# Substitutions in a nanobody designed against a DUF2922 domain-containing protein

The target was a DUF2922 domain-containing protein from *Ligilactobacillus*, or possibly one domain of it.

Target sequence: MKVRALNLGFKAADGKHHTLKLNNVSTNLDEGKLREAMNKLVELDMFQDKFGTKLYAETVSAKYVDTETQTVFTVED

Starting nanobody, numbered sequentially along the chain: QVQLQESGGGLVQAGGSLRLSCKASGISLRFLLTTWYRQAPGKERELVALIFPDGLTATVDSVKGRFTISRDNVQNTVYLEMNNLKPEDTAVYYCNAYDDRYDENYWGQGTQVTVSS

A model of the two together, with the target as the first chain:
Amino acid sequence: MKVRALNLGFKAADGKHHTLKLNNVSTNLDEGKLREAMNKLVELDMFQDKFGTKLYAETVSAKYVDTETQTVFTVED
Amino acid sequence: QVQLQESGGGLVQAGGSLRLSCKASGISLRFLLTTWYRQAPGKERELVALIFPDGLTATVDSVKGRFTISRDNVQNTVYLEMNNLKPEDTAVYYCNAYDDRYDENYWGQGTQVTVSS
């Protein structure tokens, strides 16, 4: 089974990379809207982790990631 | 406890309109990435529309111009307005809310939309 995710990559304020992942994106979303949304998230100062670190300090990338899963068997119970 | 409750589904004629609601309790949707997914019989679940915490929205090409996602922060509810419905829009529609601050996902139980010709 193939699934597609969209990974929105940011740099957090501590310099570490942070990814916002969208699952099951079977068709593409508008690139311009994605870029605008990511830039707006960077502008807002309301998304902090539990330590107070700003999660979206800088936009880095947007990537579609395809994952293929091949089931060997399933145990039903 | 965080709960999402979908409503507004039903049977509608082709060309008709419905508005789905996803009402949240226990968490404020204004901080969350809220997404409508749908799953038709025998098909994989697919993303339909999303609204970012900042209020920006996106929809997939197959529903562009027909479906609109919006959020009411006072009522803590996200809506999917569906116009010019087609039989291929028949599916169970699910609301998902994702809190990227804590890596937490919440799902509703789904609401059935059936579009007859």

All structures and effects described here are model predictions, and none has been checked by experiment.

## F52V + D54W

The F52V + D54W mutant scored far below the starting nanobody, which remained the working design. In CDR2, Phe52 had packed against the target's Leu8 and Ala37, and Asp54 against its Lys40. The mutant could not be placed reliably on the target. Valine may have left a hydrophobic space unfilled, or tryptophan may have crowded the helix bearing Lys40, but the two effects could not be separated.

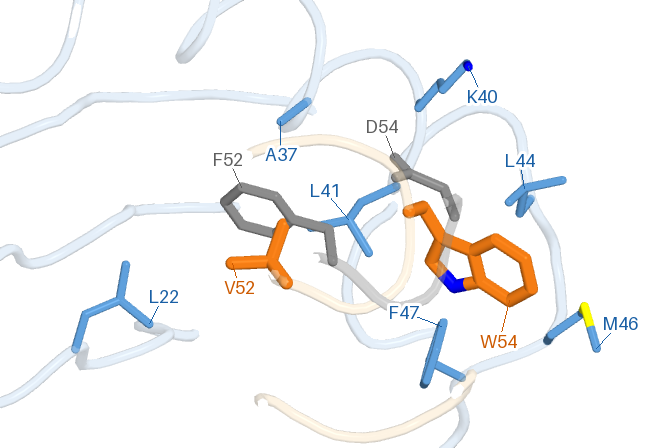
F52V + D54W near target Leu22, Ala37, Lys40 and Leu41, with old side chains in gray, new ones in orange and target residues in blue. Dashes in these pictures mark polar contacts in a single prediction; the discussion ignores those that don't recur across predictions.

## R101D

With R101D, computed binding fell sharply. Arg101 in CDR3 had rested against target Gln48 and Leu55, whereas the aspartate mutant had no dependable binding mode. Aspartate probably lacked the reach of arginine's long aliphatic stem, and its negative charge may have been unwelcome near the target's Asp49.

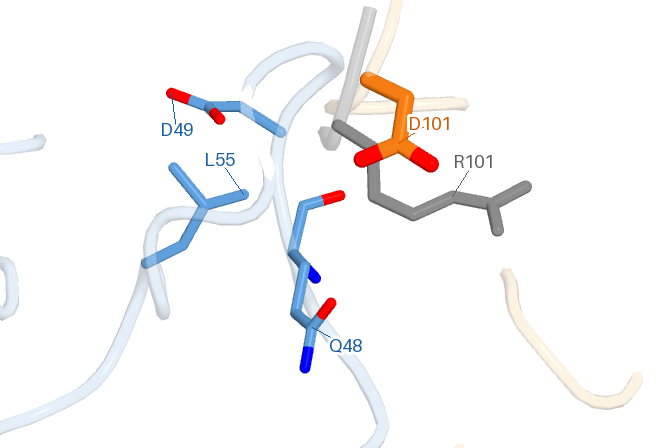
R101D laid onto the working design's pose, with target Gln48, Asp49 and Leu55.

## L50A + F52H

The L50A + F52H mutant was much less likely to bind, by the model. Leu50 in CDR2 had met target Leu22 and Leu29, continuing the nonpolar contact made by the binder's Phe52. No convincing complex emerged for the mutant. Shrinking one side chain while making the other polar plausibly weakened this hydrophobic cluster.

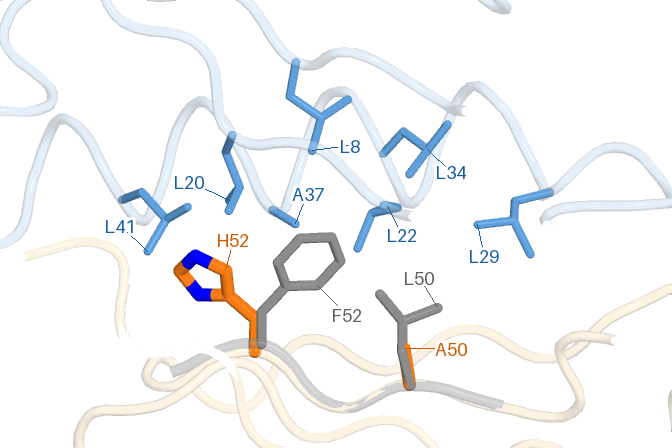
L50A + F52H laid onto the working design's pose, among target Leu8, Leu22, Leu29 and Ala37.

## F52H + L56I

Predicted affinity was far lower for F52H + L56I. Leu56 in CDR2 had lain against the helical target residues Glu36 and Ala37, but the mutant's position was uncertain. Isoleucine preserved hydrophobicity, so the polar histidine facing the target's Leu8 was the likelier cause, although neither substitution was tried alone.

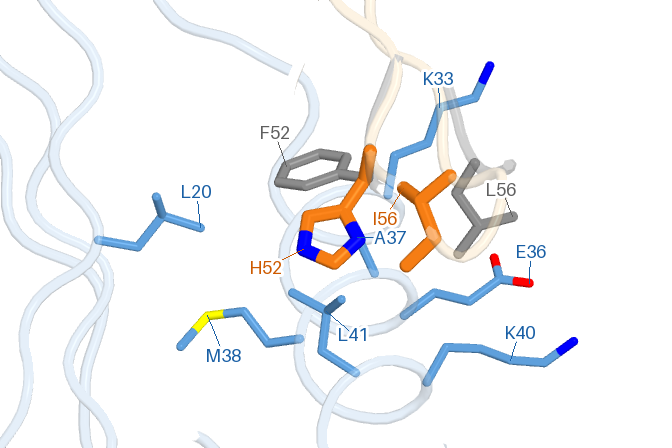
F52H + L56I laid onto the working design's pose, with target Glu36, Ala37 and Leu41.

## A58K

A58K proved greatly inferior by the score. Ala58 in CDR2 had only grazed target Leu29 and Lys33, yet lysine here left the model without a settled complex. A positive charge beside that leucine and the target's own lysine was probably costly, suggesting that even a lightly engaged position could be selective.

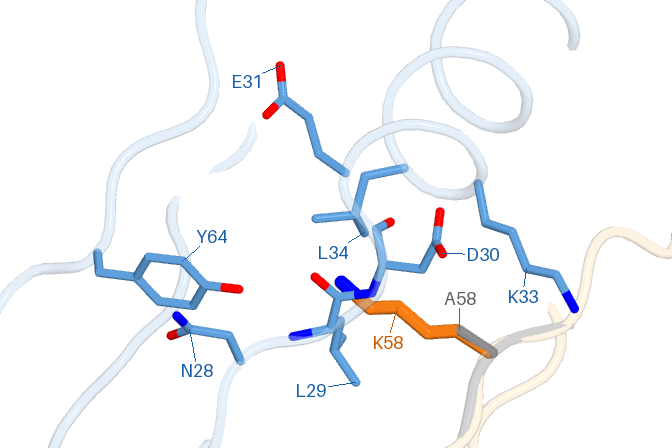
A58K laid onto the working design's pose, near target Leu29, Asp30, Lys33 and Leu34.

## L33E + Y102S

Computed binding dropped steeply for L33E + Y102S. Leu33 in CDR1 had contacted target Leu22, and Tyr102 in CDR3 had leaned on target Lys50. The mutant's contacts could not be assigned with confidence. Burying a carboxylate against leucine is generally unfavorable, and serine offered little to replace the aromatic ring, so either substitution could have been responsible.

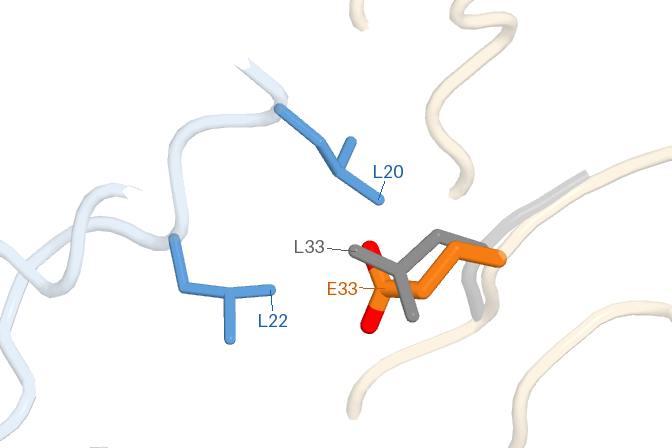
L33E laid onto the working design's pose, beside target Leu20 and Leu22.

## D100G + Y102N

The D100G + Y102N mutant scored well beneath the working design. Asp100 in CDR3 had hydrogen-bonded to target His18 and Tyr56 while packing against His18 and Leu20. Glycine had no side chain to make those bonds, and asparagine removed the ring that had met target Lys50. Either loss might explain why no reliable arrangement was found.

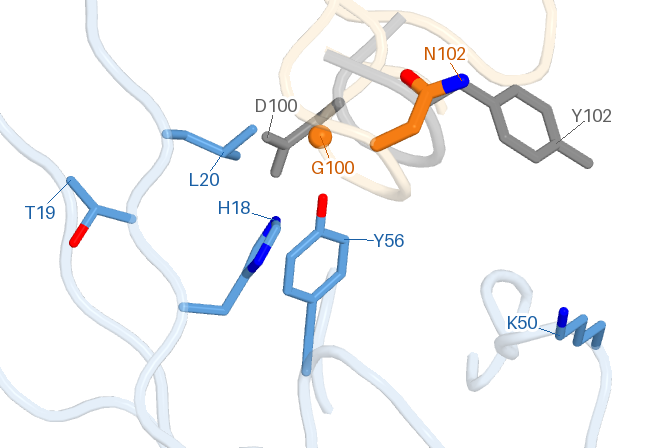
D100G + Y102N with target His18, Leu20, Lys50 and Tyr56.

## D54E + R101Y

By the model, D54E + R101Y was far less likely to bind. The binder's Asp54 and Arg101 had engaged target Lys40 and the Gln48–Leu55 region, respectively, and the mutant's orientation was unresolved. Glutamate kept the charge at position 54, whereas tyrosine replaced a flexible cation with a rigid ring. The latter seemed more disruptive, but this was not isolated.

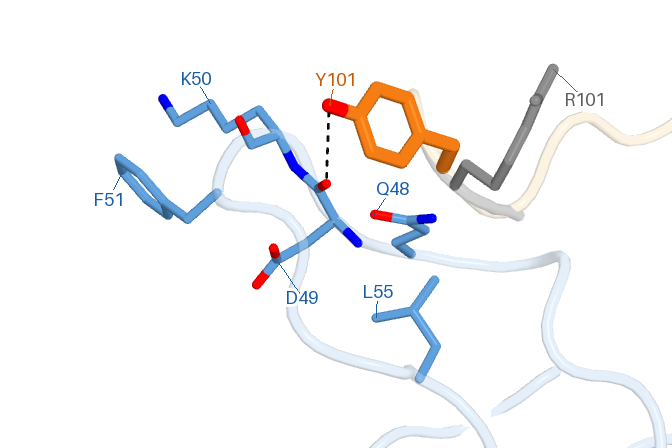
R101Y near target Gln48, Asp49, Lys50 and Leu55.

## L56Q + R101D

L56Q + R101D gave a much lower predicted affinity. Glutamine put a polar amide where the binder's Leu56 had covered target Glu36 and Ala37, and no trustworthy complex resulted. Because R101D alone had done similar damage, this mutant revealed little about glutamine except that it provided no rescue.

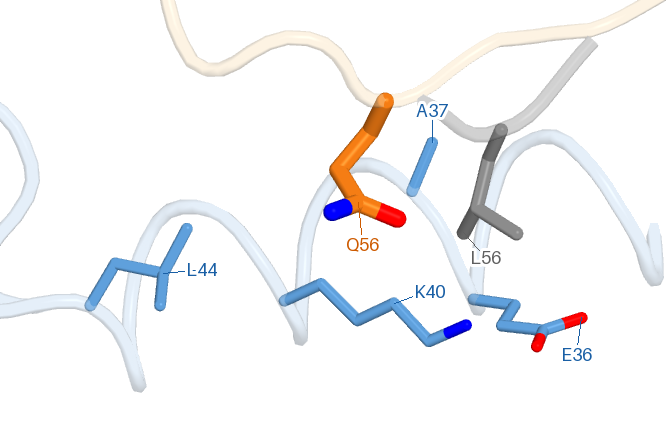
L56Q beside target Glu36, Ala37, Lys40 and Leu44.

## D54K

The single substitution D54K sent computed binding far down. The binder's Asp54 had sat against target Lys40, and with lysine in its place the model could not position the nanobody with confidence. Repulsion between the two lysines was the simplest interpretation.

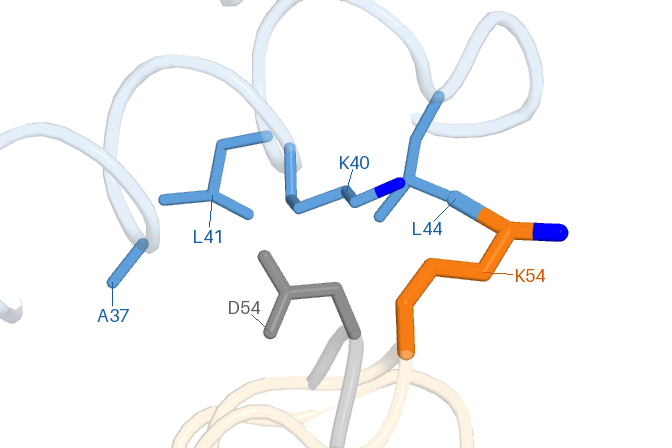
D54K with target Ala37, Lys40, Leu41 and Leu44.

## L50F + Y102T

The L50F + Y102T mutant was markedly inferior by the score. It lacked a well-defined binding mode, even though binder position 50 remained hydrophobic. Phenylalanine may have been too bulky beside target Leu22 and Leu29, or the loss of the binder's Tyr102 from target Lys50 may have sufficed. Every replacement of that tyrosine had accompanied another substitution, so its importance stayed uncertain.

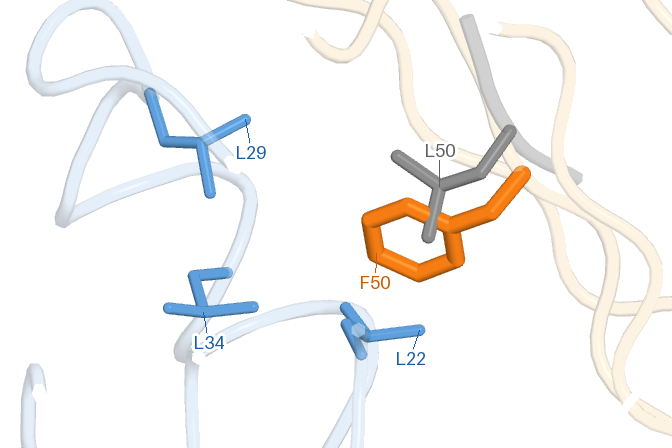
L50F near target Leu22, Leu29 and Leu34.

## L56M + T59W

Predicted affinity was essentially unchanged by L56M + T59W. The binder's Met56 covered target Glu36 and Ala37 as leucine had. Also in CDR2, Thr59 had only brushed target Leu29, whereas Trp59 packed against target Lys33. Both side chains appeared to be accommodated, but the new contact brought no net benefit, and the starting nanobody remained the working design.

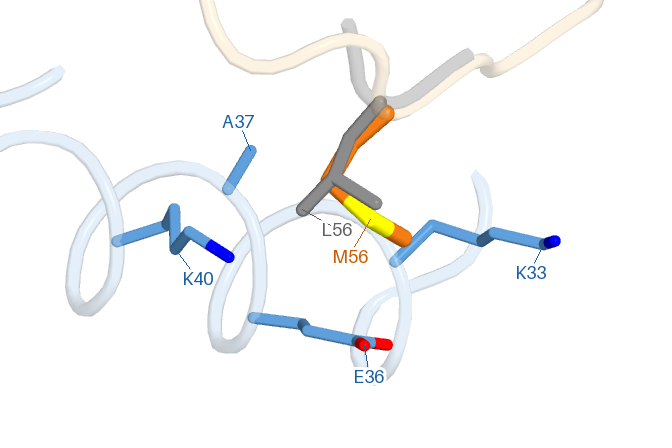
L56M against target Lys33, Glu36, Ala37 and Lys40.

## D54G

The D54G mutant scored above the starting nanobody and became the working design. Where the binder's aspartate had packed against target Lys40, glycine made only glancing contact with target Lys40, Leu41 and Leu44. These contacts did not explain the gain. Glycine may have eased the CDR2 turn or spared a charged group from partial burial, while avoiding the repulsion inferred for lysine.

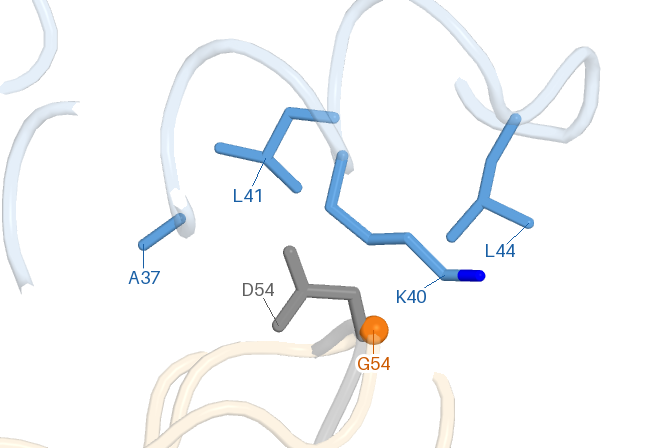
D54G beside target Ala37, Lys40, Leu41 and Leu44.

## F31L + D100T

Adding F31L + D100T to the Gly54 design lowered computed binding severely. Phe31 in CDR1 had packed against target Met46, and the binder's Asp100 had bonded to target His18 and Tyr56. The mutant had no secure placement. Leucine offered less surface to the methionine, and threonine's hydroxyl was probably a poor substitute for a carboxylate, but their shares of the loss were unknown.

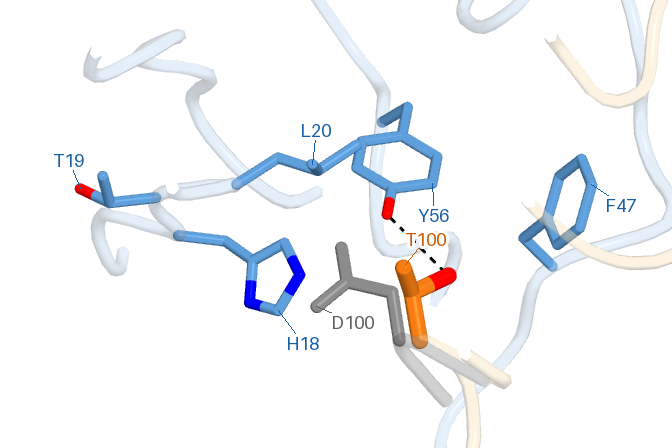
D100T near target His18, Thr19, Leu20 and Tyr56.

## G54D + D100E

The G54D + D100E mutant was much less likely to bind than the working design, according to the model. Restoring the binder's Asp54 beside target Lys40 left D100E as the only difference from the starting nanobody. That nanobody had formed a defined complex and this mutant did not, which implicated the glutamate. Its extra methylene may have misaligned the hydrogen bonds to target His18 and Tyr56, implying that charge alone was insufficient.

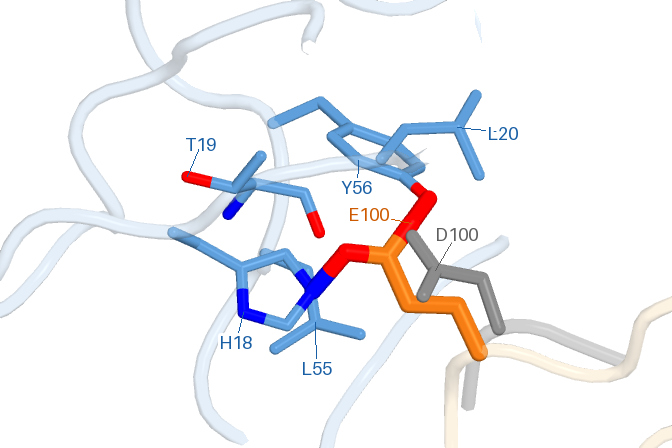
D100E with target His18, Leu20, Leu55 and Tyr56.

## A58M + D103K

Computed binding went up with A58M + D103K, and both substitutions entered the working design. In place of alanine's marginal contact, the binder's Met58 packed against target Leu29, Asp30, Lys33 and Leu34. In CDR3, Asp103 had made no persistent contact, whereas Lys103 hydrogen-bonded to the backbone of target Thr19. Methionine seemed to fill the space at position 58 without the charge that lysine had brought there, although either new interaction could have produced the gain.

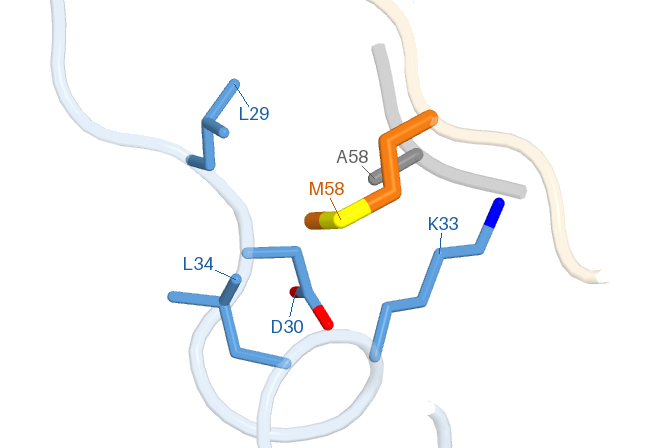
A58M among target Leu29, Asp30, Lys33 and Leu34.

## F31Y + G54E

The F31Y + G54E mutant scored about level with the working design and was not retained. The binder's Tyr31 kept the aromatic contact with target Met46. Its Glu54 packed against target Lys40 and Leu41, where glycine had made little contact, and the backbone of its Thr57 gained a hydrogen bond to target Lys33. Position 54 could therefore accommodate a longer acidic side chain in this setting, which further implicated R101Y in the earlier D54E + R101Y result.

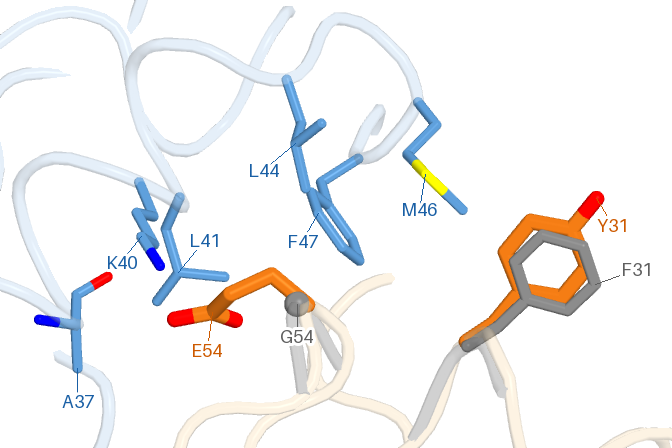
F31Y + G54E with target Lys40, Leu41, Met46 and Phe47.

## L33V + L56I

Predicted affinity was higher for L33V + L56I, which became the working design. The binder's Leu33 had contacted target Leu22, whereas Val33 packed against target Leu20. The binder's Ile56 stayed on target Glu36 and Ala37 but lacked the contact with target Lys33 that leucine had made in the preceding working design. These β-branched side chains may have fitted more snugly, though the contacts did not show which one helped. The tolerance of isoleucine also pointed to histidine as the problem in F52H + L56I.

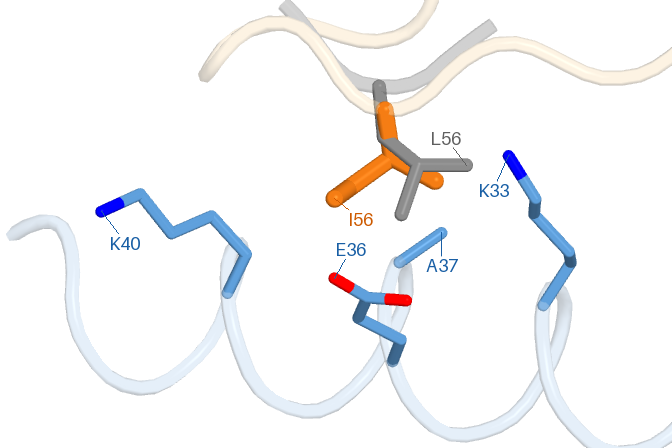
L56I against target Lys33, Glu36, Ala37 and Lys40.

## The final design and the target's preferences

The best design carried L33V + D54G + L56I + A58M + D103K. It scored far above the starting nanobody, and its interface was predicted with confidence.

Final sequence: QVQLQESGGGLVQAGGSLRLSCKASGISLRFLVTTWYRQAPGKERELVALIFPGGITMTVDSVKGRFTISRDNVQNTVYLEMNNLKPEDTAVYYCNAYDDRYKENYWGQGTQVTVSS

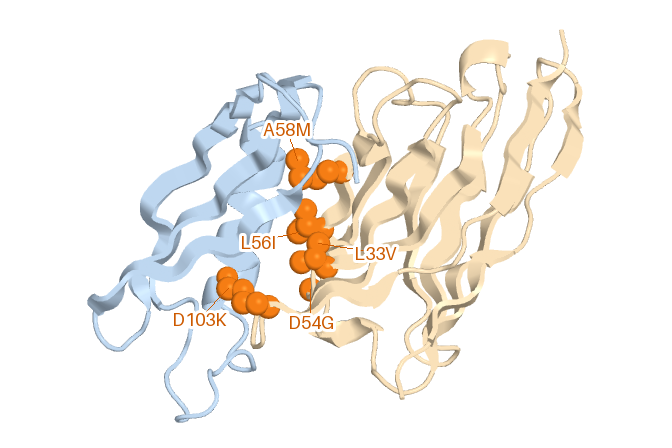
The whole final complex, with the target in pale blue, the binder in pale orange and side chains that differ from the start as orange spheres.

The predictions favored close hydrophobic packing by CDR2. The binder's Leu50 met target Leu22, its Phe52 met Leu8, Ala37 and Leu41, and its Pro53 met Leu41 and Phe47. Medium-sized nonpolar side chains suited binder positions 56 and 58, with isoleucine over target Glu36 and Ala37 and methionine against target Leu29, Lys33 and Leu34. Glycine was preferred to aspartate at binder position 54. In CDR1, the model accepted an aromatic residue at 31 against target Met46 and a small aliphatic one at 33 against target Leu20.

In CDR3, the predictions favored aspartate at 100 for hydrogen bonds to target His18 and Tyr56, and arginine at 101, which finally lay against target Phe47 and Leu55. Lysine at 103 reached the backbone of target Thr19, and the binder's Tyr98 packed on target Leu20. The framework residues Tyr37, Arg45, Glu46 and Leu47 hydrogen-bonded along target Asn23 to Ser26, although they were never varied.

The clearest binder substitutions to avoid, by the model, were lysine at 54 or 58, both near target lysines, aspartate at 101 and glutamate at 100. Paired substitutions gave weaker grounds for avoiding charge at 33, a smaller or polar residue at 52, a change of size at 50 and the loss of tyrosine at 102.